Designing a nanobody against a bacterial GIY-YIG nuclease family protein

Target sequence: MGDLAERTVRLAGNSGNRYEFALYPLEHRFVHTRDAVYVVGRLNQREAGEADFEPLFVSQTGLLAERINEHRRNGCFNADEATHVGVYTVLSEPLRIAIVNDLIKRHAPRCPGLERCGACRFA

Starting nanobody, numbered sequentially along the chain: QVQLQESGGGLVQPGGSLRLSCAASGRTLSNYIASWFRQAPGKEREFVAVAFSSSASLFYADSVQGRFTVSRDDAKNTVYLQMNSLKPEDTAVYYCAIEDVSPSGSSELYWGQGTQVTVSA

Predicted structure:
Amino acid sequence: MGDLAERTVRLAGNSGNRYEFALYPLEHRFVHTRDAVYVVGRLNQREAGEADFEPLFVSQTGLLAERINEHRRNGCFNADEATHVGVYTVLSEPLRIAIVNDLIKRHAPRCPGLERCGACRFA
Amino acid sequence: QVQLQESGGGLVQPGGSLRLSCAASGRTLSNYIASWFRQAPGKEREFVAVAFSSSASLFYADSVQGRFTVSRDDAKNTVYLQMNSLKPEDTAVYYCAIEDVSPSGSSELYWGQGTQVTVSA
């Protein structure tokens, strides 16, 4: 089974740009690695027609499958807070970094437990 | 295949202006992200500006916000970077990049060869 998303969510950055993330359950095992900006967060079912997704952690990688597995091995996820991982494919690493910064400026994500993984310190 | 050719670089005084062009050839691109990056000596390549495929989505690095303007002319397959109020710290090789976006998550990234911008008295 490939990497099929359950749904998508749009997150705005500080710039006003909206990024469409493909959402996967937190326990999803990625089969194919991807160049991506990714967000770990909580999906809340509050309004019809639009998902309420609170980003807790934002980062980027050229090896998504390996990065998510590393987070799991290091105990980075708190299942009581995080429910999903969102993925936005971008091949250019400098652009991925810029998008991460744009999202961090807008959302100021809190990442309890993920700080020991270095994730909340991305610039 | 798509090939990118940058032009418009050169030597300019502080406070001056330059306009960079990035011409894409090969095939017509319909859904793409156009970006400008720069690399100063001894530093890693850094983001400057992006024009997303939607017509209203432009985004700039903080260091160039208000001074640089990115634009696209899709009829000419050309991306521009207007650089005003140039400072010595803007000295770098400037690269354009085009990412041909696929809904399936399979995308292709093309880089130009770069054009030198030097800002000095």

Every structure and outcome here is a computational prediction, with no assay behind it.

1. Should S35L/L58Q/F59Y be avoided? Yes, predicted binding drops, and the starting design remains the incumbent. In CDR2, F59 rests on target S15, A98 and D102, whereas Y59 lies against I97, A98 and N101 and hydrogen-bonds to N101. Q58 loses a faint touch on target N17. CDR1's L35 settles on target L95, but the pose shifts and binder F47 and V50 come off that leucine. The new contacts apparently fail to repay the old.

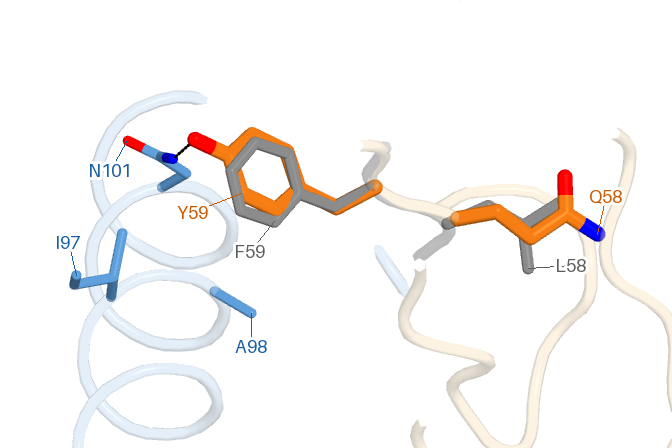
F59Y and L58Q near target I97, A98 and N101, with the old binder laid onto the new pose, old side chains gray, new ones orange and target residues blue. Each close-up shows one of several predicted models, with close polar atoms joined by dashes; the discussion ignores those that don't recur across predictions.

2. Would the I33L/E108W variant be preferred over the incumbent? No, the two are predicted to bind about equally, so the incumbent stays. CDR1's L33 sits more fully on target L95, while CDR3's W108 only grazes target L91, as the glutamate did. Binder S55 and E99 gain hydrogen bonds to target N17 and the S92 backbone, respectively, but binder S107 leaves L91. Gains and losses may cancel.

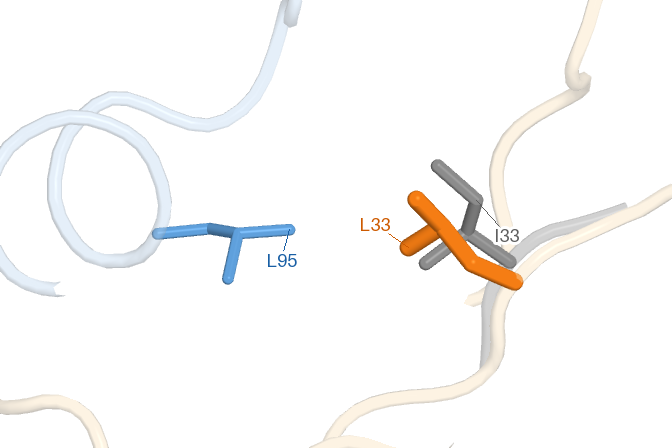
I33L beside target L95.

3. Is there any binding benefit from F59R/L109T? None; the pair is a large predicted liability, with no reliable pose. Arginine puts a flexible, charged chain where the F59 ring covers target S15, A98 and D102. Threonine shortens the CDR3 leucine lying on target L91 and S92. Either could cost nonpolar contact.

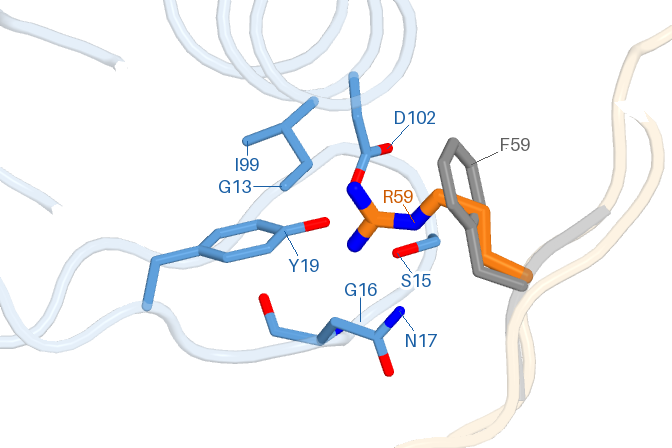
F59R laid onto the earlier design's pose, near target S15, N17, Y19, I99 and D102.

4. Is binding preserved, improved or reduced following V50I/F52M? It is sharply reduced in the prediction, and the nanobody cannot be placed with confidence. In the incumbent's CDR2, V50 meets target L95 and F52 lies against target N17 and Y19. Added bulk at 50 and the loss of a flat ring at 52 might both disturb the fit, but their effects cannot be separated here.

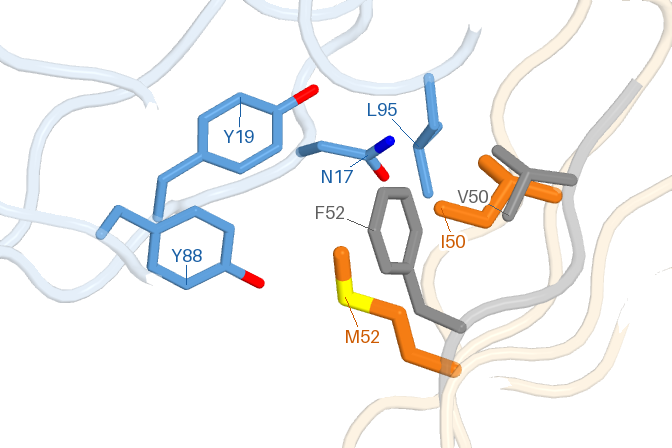
F52M and V50I with target N17, Y19, Y88 and L95.

5. True or false: would F59W/L109Y outperform the incumbent? False, it is predicted to bind far worse, and its pose is uncertain. Both substitutions enlarge side chains already touching the target, F59 at S15, A98 and D102, and L109 at L91 and S92. Crowding is plausible, and keeping an aromatic ring at 59 is not enough to save this pair.

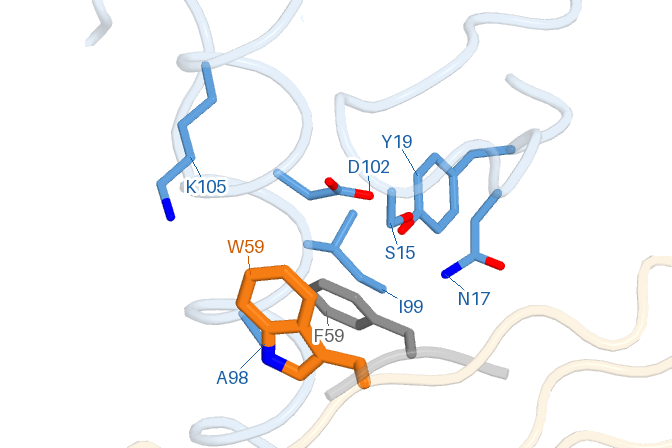
F59W among target S15, Y19, A98, I99 and D102.

6. Should F59K/S107I be avoided? Yes, modelled binding falls steeply and no dependable pose emerges. Lysine might seem a partner for target D102, but it gives up the ring that also covers S15 and A98. Isoleucine replaces a small polar CDR3 residue against target L91. Suspicion falls on position 59, changed in several losing variants, though never alone.

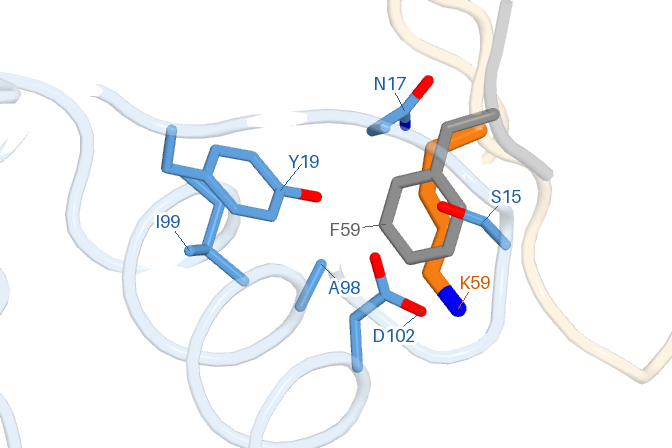
F59K near target S15, Y19, A98, I99 and D102.

7. Would the S104T/S107N variant be preferred over the incumbent? Yes, it is predicted to bind better and becomes the incumbent. Position 104 in CDR3 makes no lasting target contact either way, and N107 rests on target L91 as the serine did. Elsewhere, binder E99 gains hydrogen bonds to target S92, including its backbone, while binder F52 eases away from target N17 and Y19. The pair may help indirectly by reseating CDR3.

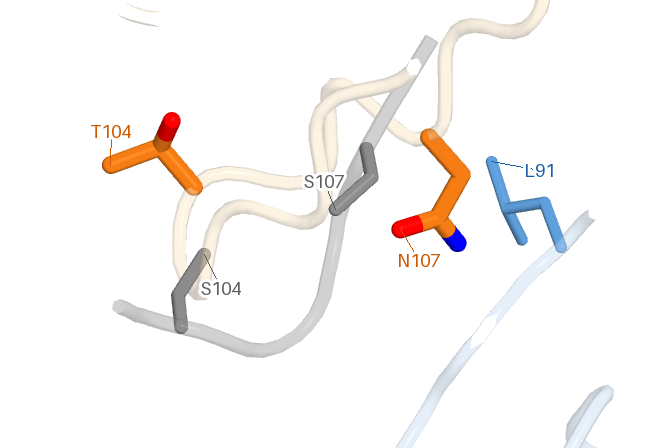
S107N and S104T, with target L91.

8. Is there any binding benefit from F52M/S102T/S106N? None; predicted binding is weaker, and the variant is dropped. Binder F52 now only brushes target N17, Y19 and Y88, and M52 keeps just the touch on Y88. CDR3 positions 102 and 106 have no stable target contact before or after. Losing the ring may matter, but such faint contacts explain little.

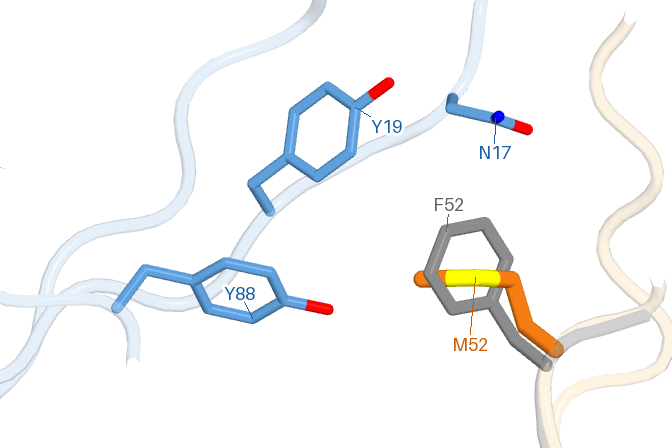
F52M with target N17, Y19 and Y88.

9. Is binding preserved, improved or reduced following L58S/L109F? It is reduced in the model, so the incumbent stands. S58 loses a light touch on target N17, while F109 occupies the leucine's place on target L91 and S92. Binder F52 returns to target N17 and Y19, but binder E99 loses its hydrogen bonds to S92 and binder V101 leaves target T89. The bulkier ring may nudge CDR3 out of position.

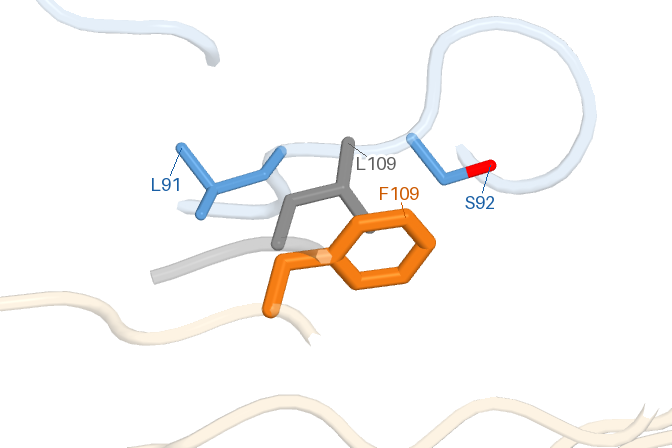
L109F against target L91 and S92.

10. True or false: would L58I/F59H/V101L outperform the incumbent? False, it is expected to bind much worse, with no trustworthy pose. Histidine offers a smaller, more polar ring to target S15, A98 and D102. Leucine lengthens a CDR3 valine lying on target T89 and L91, while position 58 only skims target N17 to begin with. The result fits a preference for F59 without isolating it.

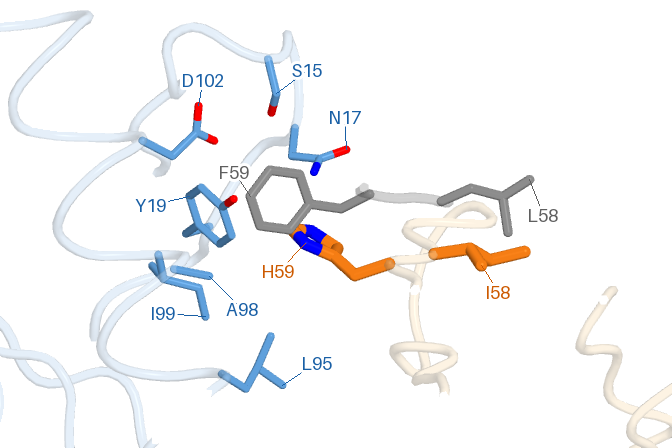
F59H and L58I near target S15, N17, Y19, A98 and D102.

11. Should A56G/D100L/S106N be avoided? No, predicted binding improves, and this variant takes over as incumbent. None of the new residues holds a steady target contact, and D100 had only grazed target L91. Instead, binder F52 regains target N17 and Y19, and binder S57 hydrogen-bonds to the N17 backbone. Binder E99 keeps only its backbone bond at target S92, and binder V101 leaves target T89. Glycine may let CDR2 settle closer, though the credit belongs to the set.

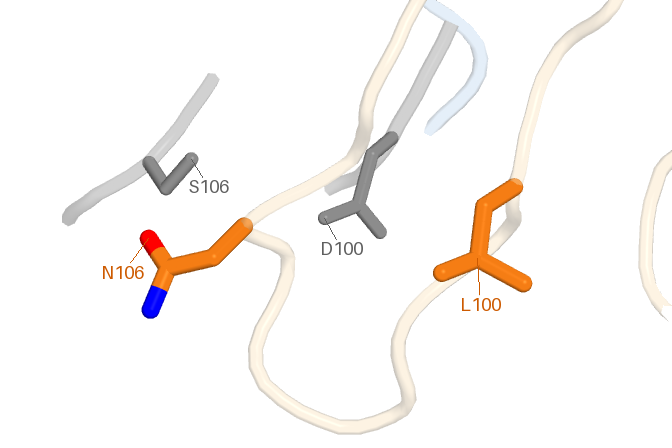
D100L and S106N, with no target residue close enough to draw.

12. Would the F52V/S57N/E99T variant be preferred over the incumbent? No, the incumbent is predicted to bind far better, and the variant finds no convincing pose. Valine removes the ring on target N17 and Y19, and asparagine replaces the serine bonded to the N17 backbone. Threonine is probably too short to replace CDR3's E99, which lies along target V90 and L91 and hydrogen-bonds to the backbone of L91 and S92.

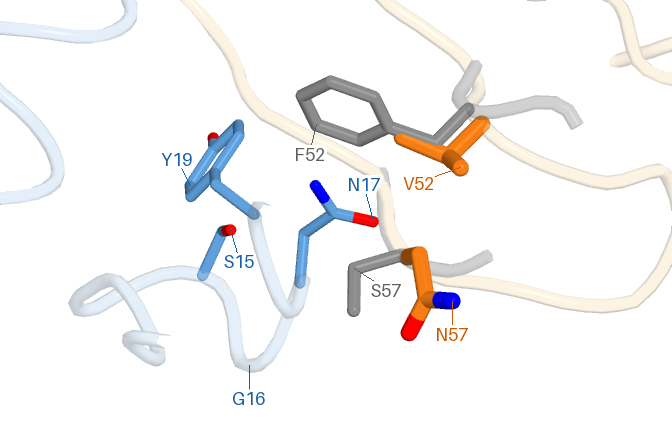
S57N and F52V laid onto the earlier design's pose, by target S15, G16, N17 and Y19.

13. Is there any binding benefit from F59I/E99R/G105T? None; the modelled loss is severe, and the pose is unresolved. Glutamate can accept hydrogen bonds from backbone amides, as E99 presumably does at target L91 and S92, whereas arginine's side chain is a donor. The variant also removes the F59 ring from target S15, A98 and D102 and adds bulk where CDR3's G105 skims target T89. Any of these could contribute.

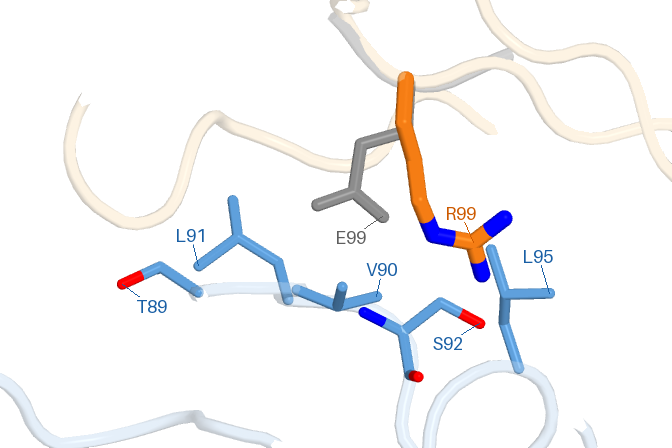
E99R laid onto the earlier design's pose, along target T89, V90, L91, S92 and L95.

14. Is binding preserved, improved or reduced following V50I/G56I/S57Y? It is roughly preserved in the prediction, and the incumbent is kept. I50 still meets target L95, and position 56 still has no firm contact. Y57 trades the hydrogen bond to the target N17 backbone for packing on G16 and N17, perhaps an even exchange, while binder F47 and F59 lose target P94 and A98, respectively. So V50I can be tolerated, and glycine at 56 is not essential.

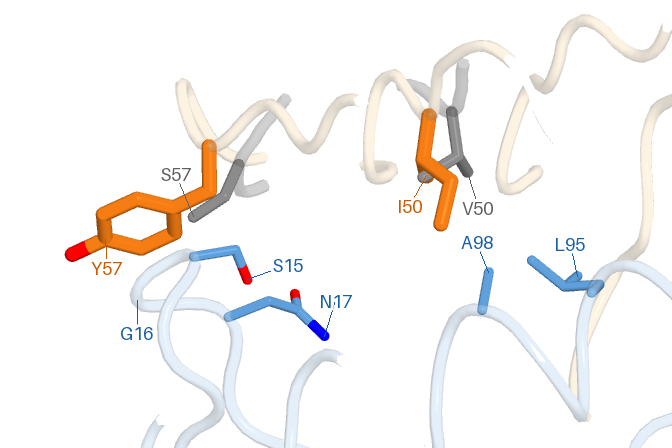
S57Y and V50I with target S15, G16, N17, L95 and A98.

15. True or false: would S57I/E99M/N107Y outperform the incumbent? False, predicted binding is far poorer, and no pose is credible. Each substitution replaces a residue that hydrogen-bonds to the target backbone: S57 at N17, E99 at L91 and S92, and N107 at T89. Methionine has roughly glutamate's reach but no carboxylate, and isoleucine has no hydroxyl, so lost polar anchoring is a likely cause.

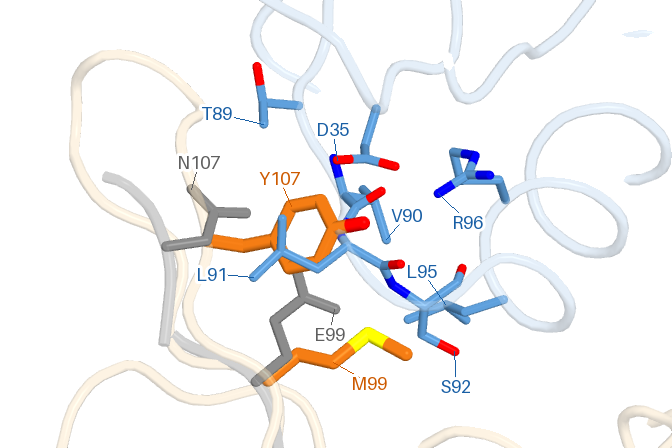
E99M and N107Y laid onto the earlier design's pose, near target T89, V90, L91 and S92.

16. Should I33V/G56T/N107Y be avoided? Yes, computed binding drops, though a pose survives. Y107 still lies on target T89 and L91 and hydrogen-bonds to T89, but no longer to its backbone. V33 keeps a faint touch on target L95 and loses one on Y88, and T56 makes no stable contact. Binder E99 gains a bond to target S92, while binder S57 loses its bond to the target N17 backbone. The lost backbone bonds may explain the decline.

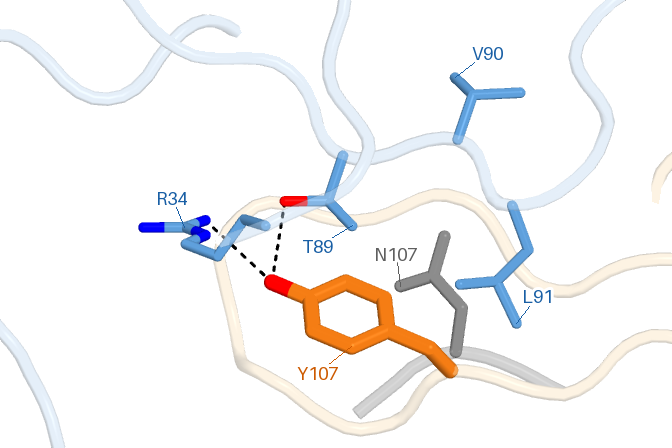
N107Y with target R34, T89, V90 and L91.

17. Would the S53P/L58T variant be preferred over the incumbent? Yes, it is predicted to bind better and is carried forward. Position 53 has no steady target contact before or after, and T58 only brushes target S15, as the leucine did. The contacts do not explain the gain. Proline might stiffen CDR2, and threonine might suit an exposed position.

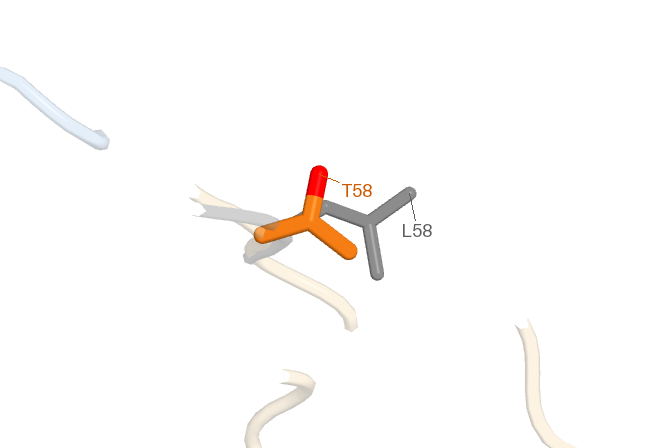
L58T, with no target residue near enough to draw.

The best design carries S53P/A56G/L58T/D100L/S104T/S106N/S107N. It has a confidently modelled interface and is predicted to bind far better than the start.

Final sequence: QVQLQESGGGLVQPGGSLRLSCAASGRTLSNYIASWFRQAPGKEREFVAVAFPSSGSTFYADSVQGRFTVSRDDAKNTVYLQMNSLKPEDTAVYYCAIELVSPTGNNELYWGQGTQVTVSA

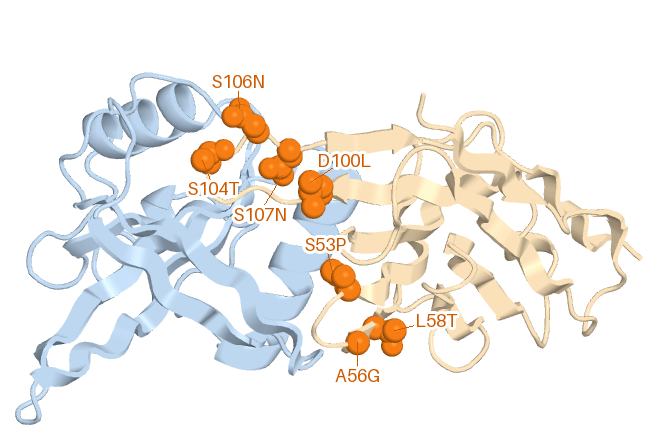
The whole final complex, with the target pale blue, the binder pale orange and side chains that differ from the start as orange spheres.

The predictions favor nonpolar cover for the target helix at P94, L95 and A98, supplied by binder F37, F47 and V50, with a salt bridge from binder D62 to target K105. In CDR2 they favor phenylalanine at 59 against target S15, A98 and D102, and at 52 against target N17 and Y19. Serines at 55 and 57 hydrogen-bond to N17, although tyrosine at 57 can be tolerated.

Along target Y88 to S92, they favor CDR3 side chains that bond to the backbone, E99 at L91 and S92 and N107 at T89, flanked by moderately sized nonpolar ones, V101 on Y88 and L109 on L91 and S92.

Replacing F52, F59, E99 or L109 is best avoided: every variant that does so loses predicted binding, though none tests such a substitution alone. The predicted gains come from keeping these residues and varying loop positions around them, mostly ones with little or no direct target contact.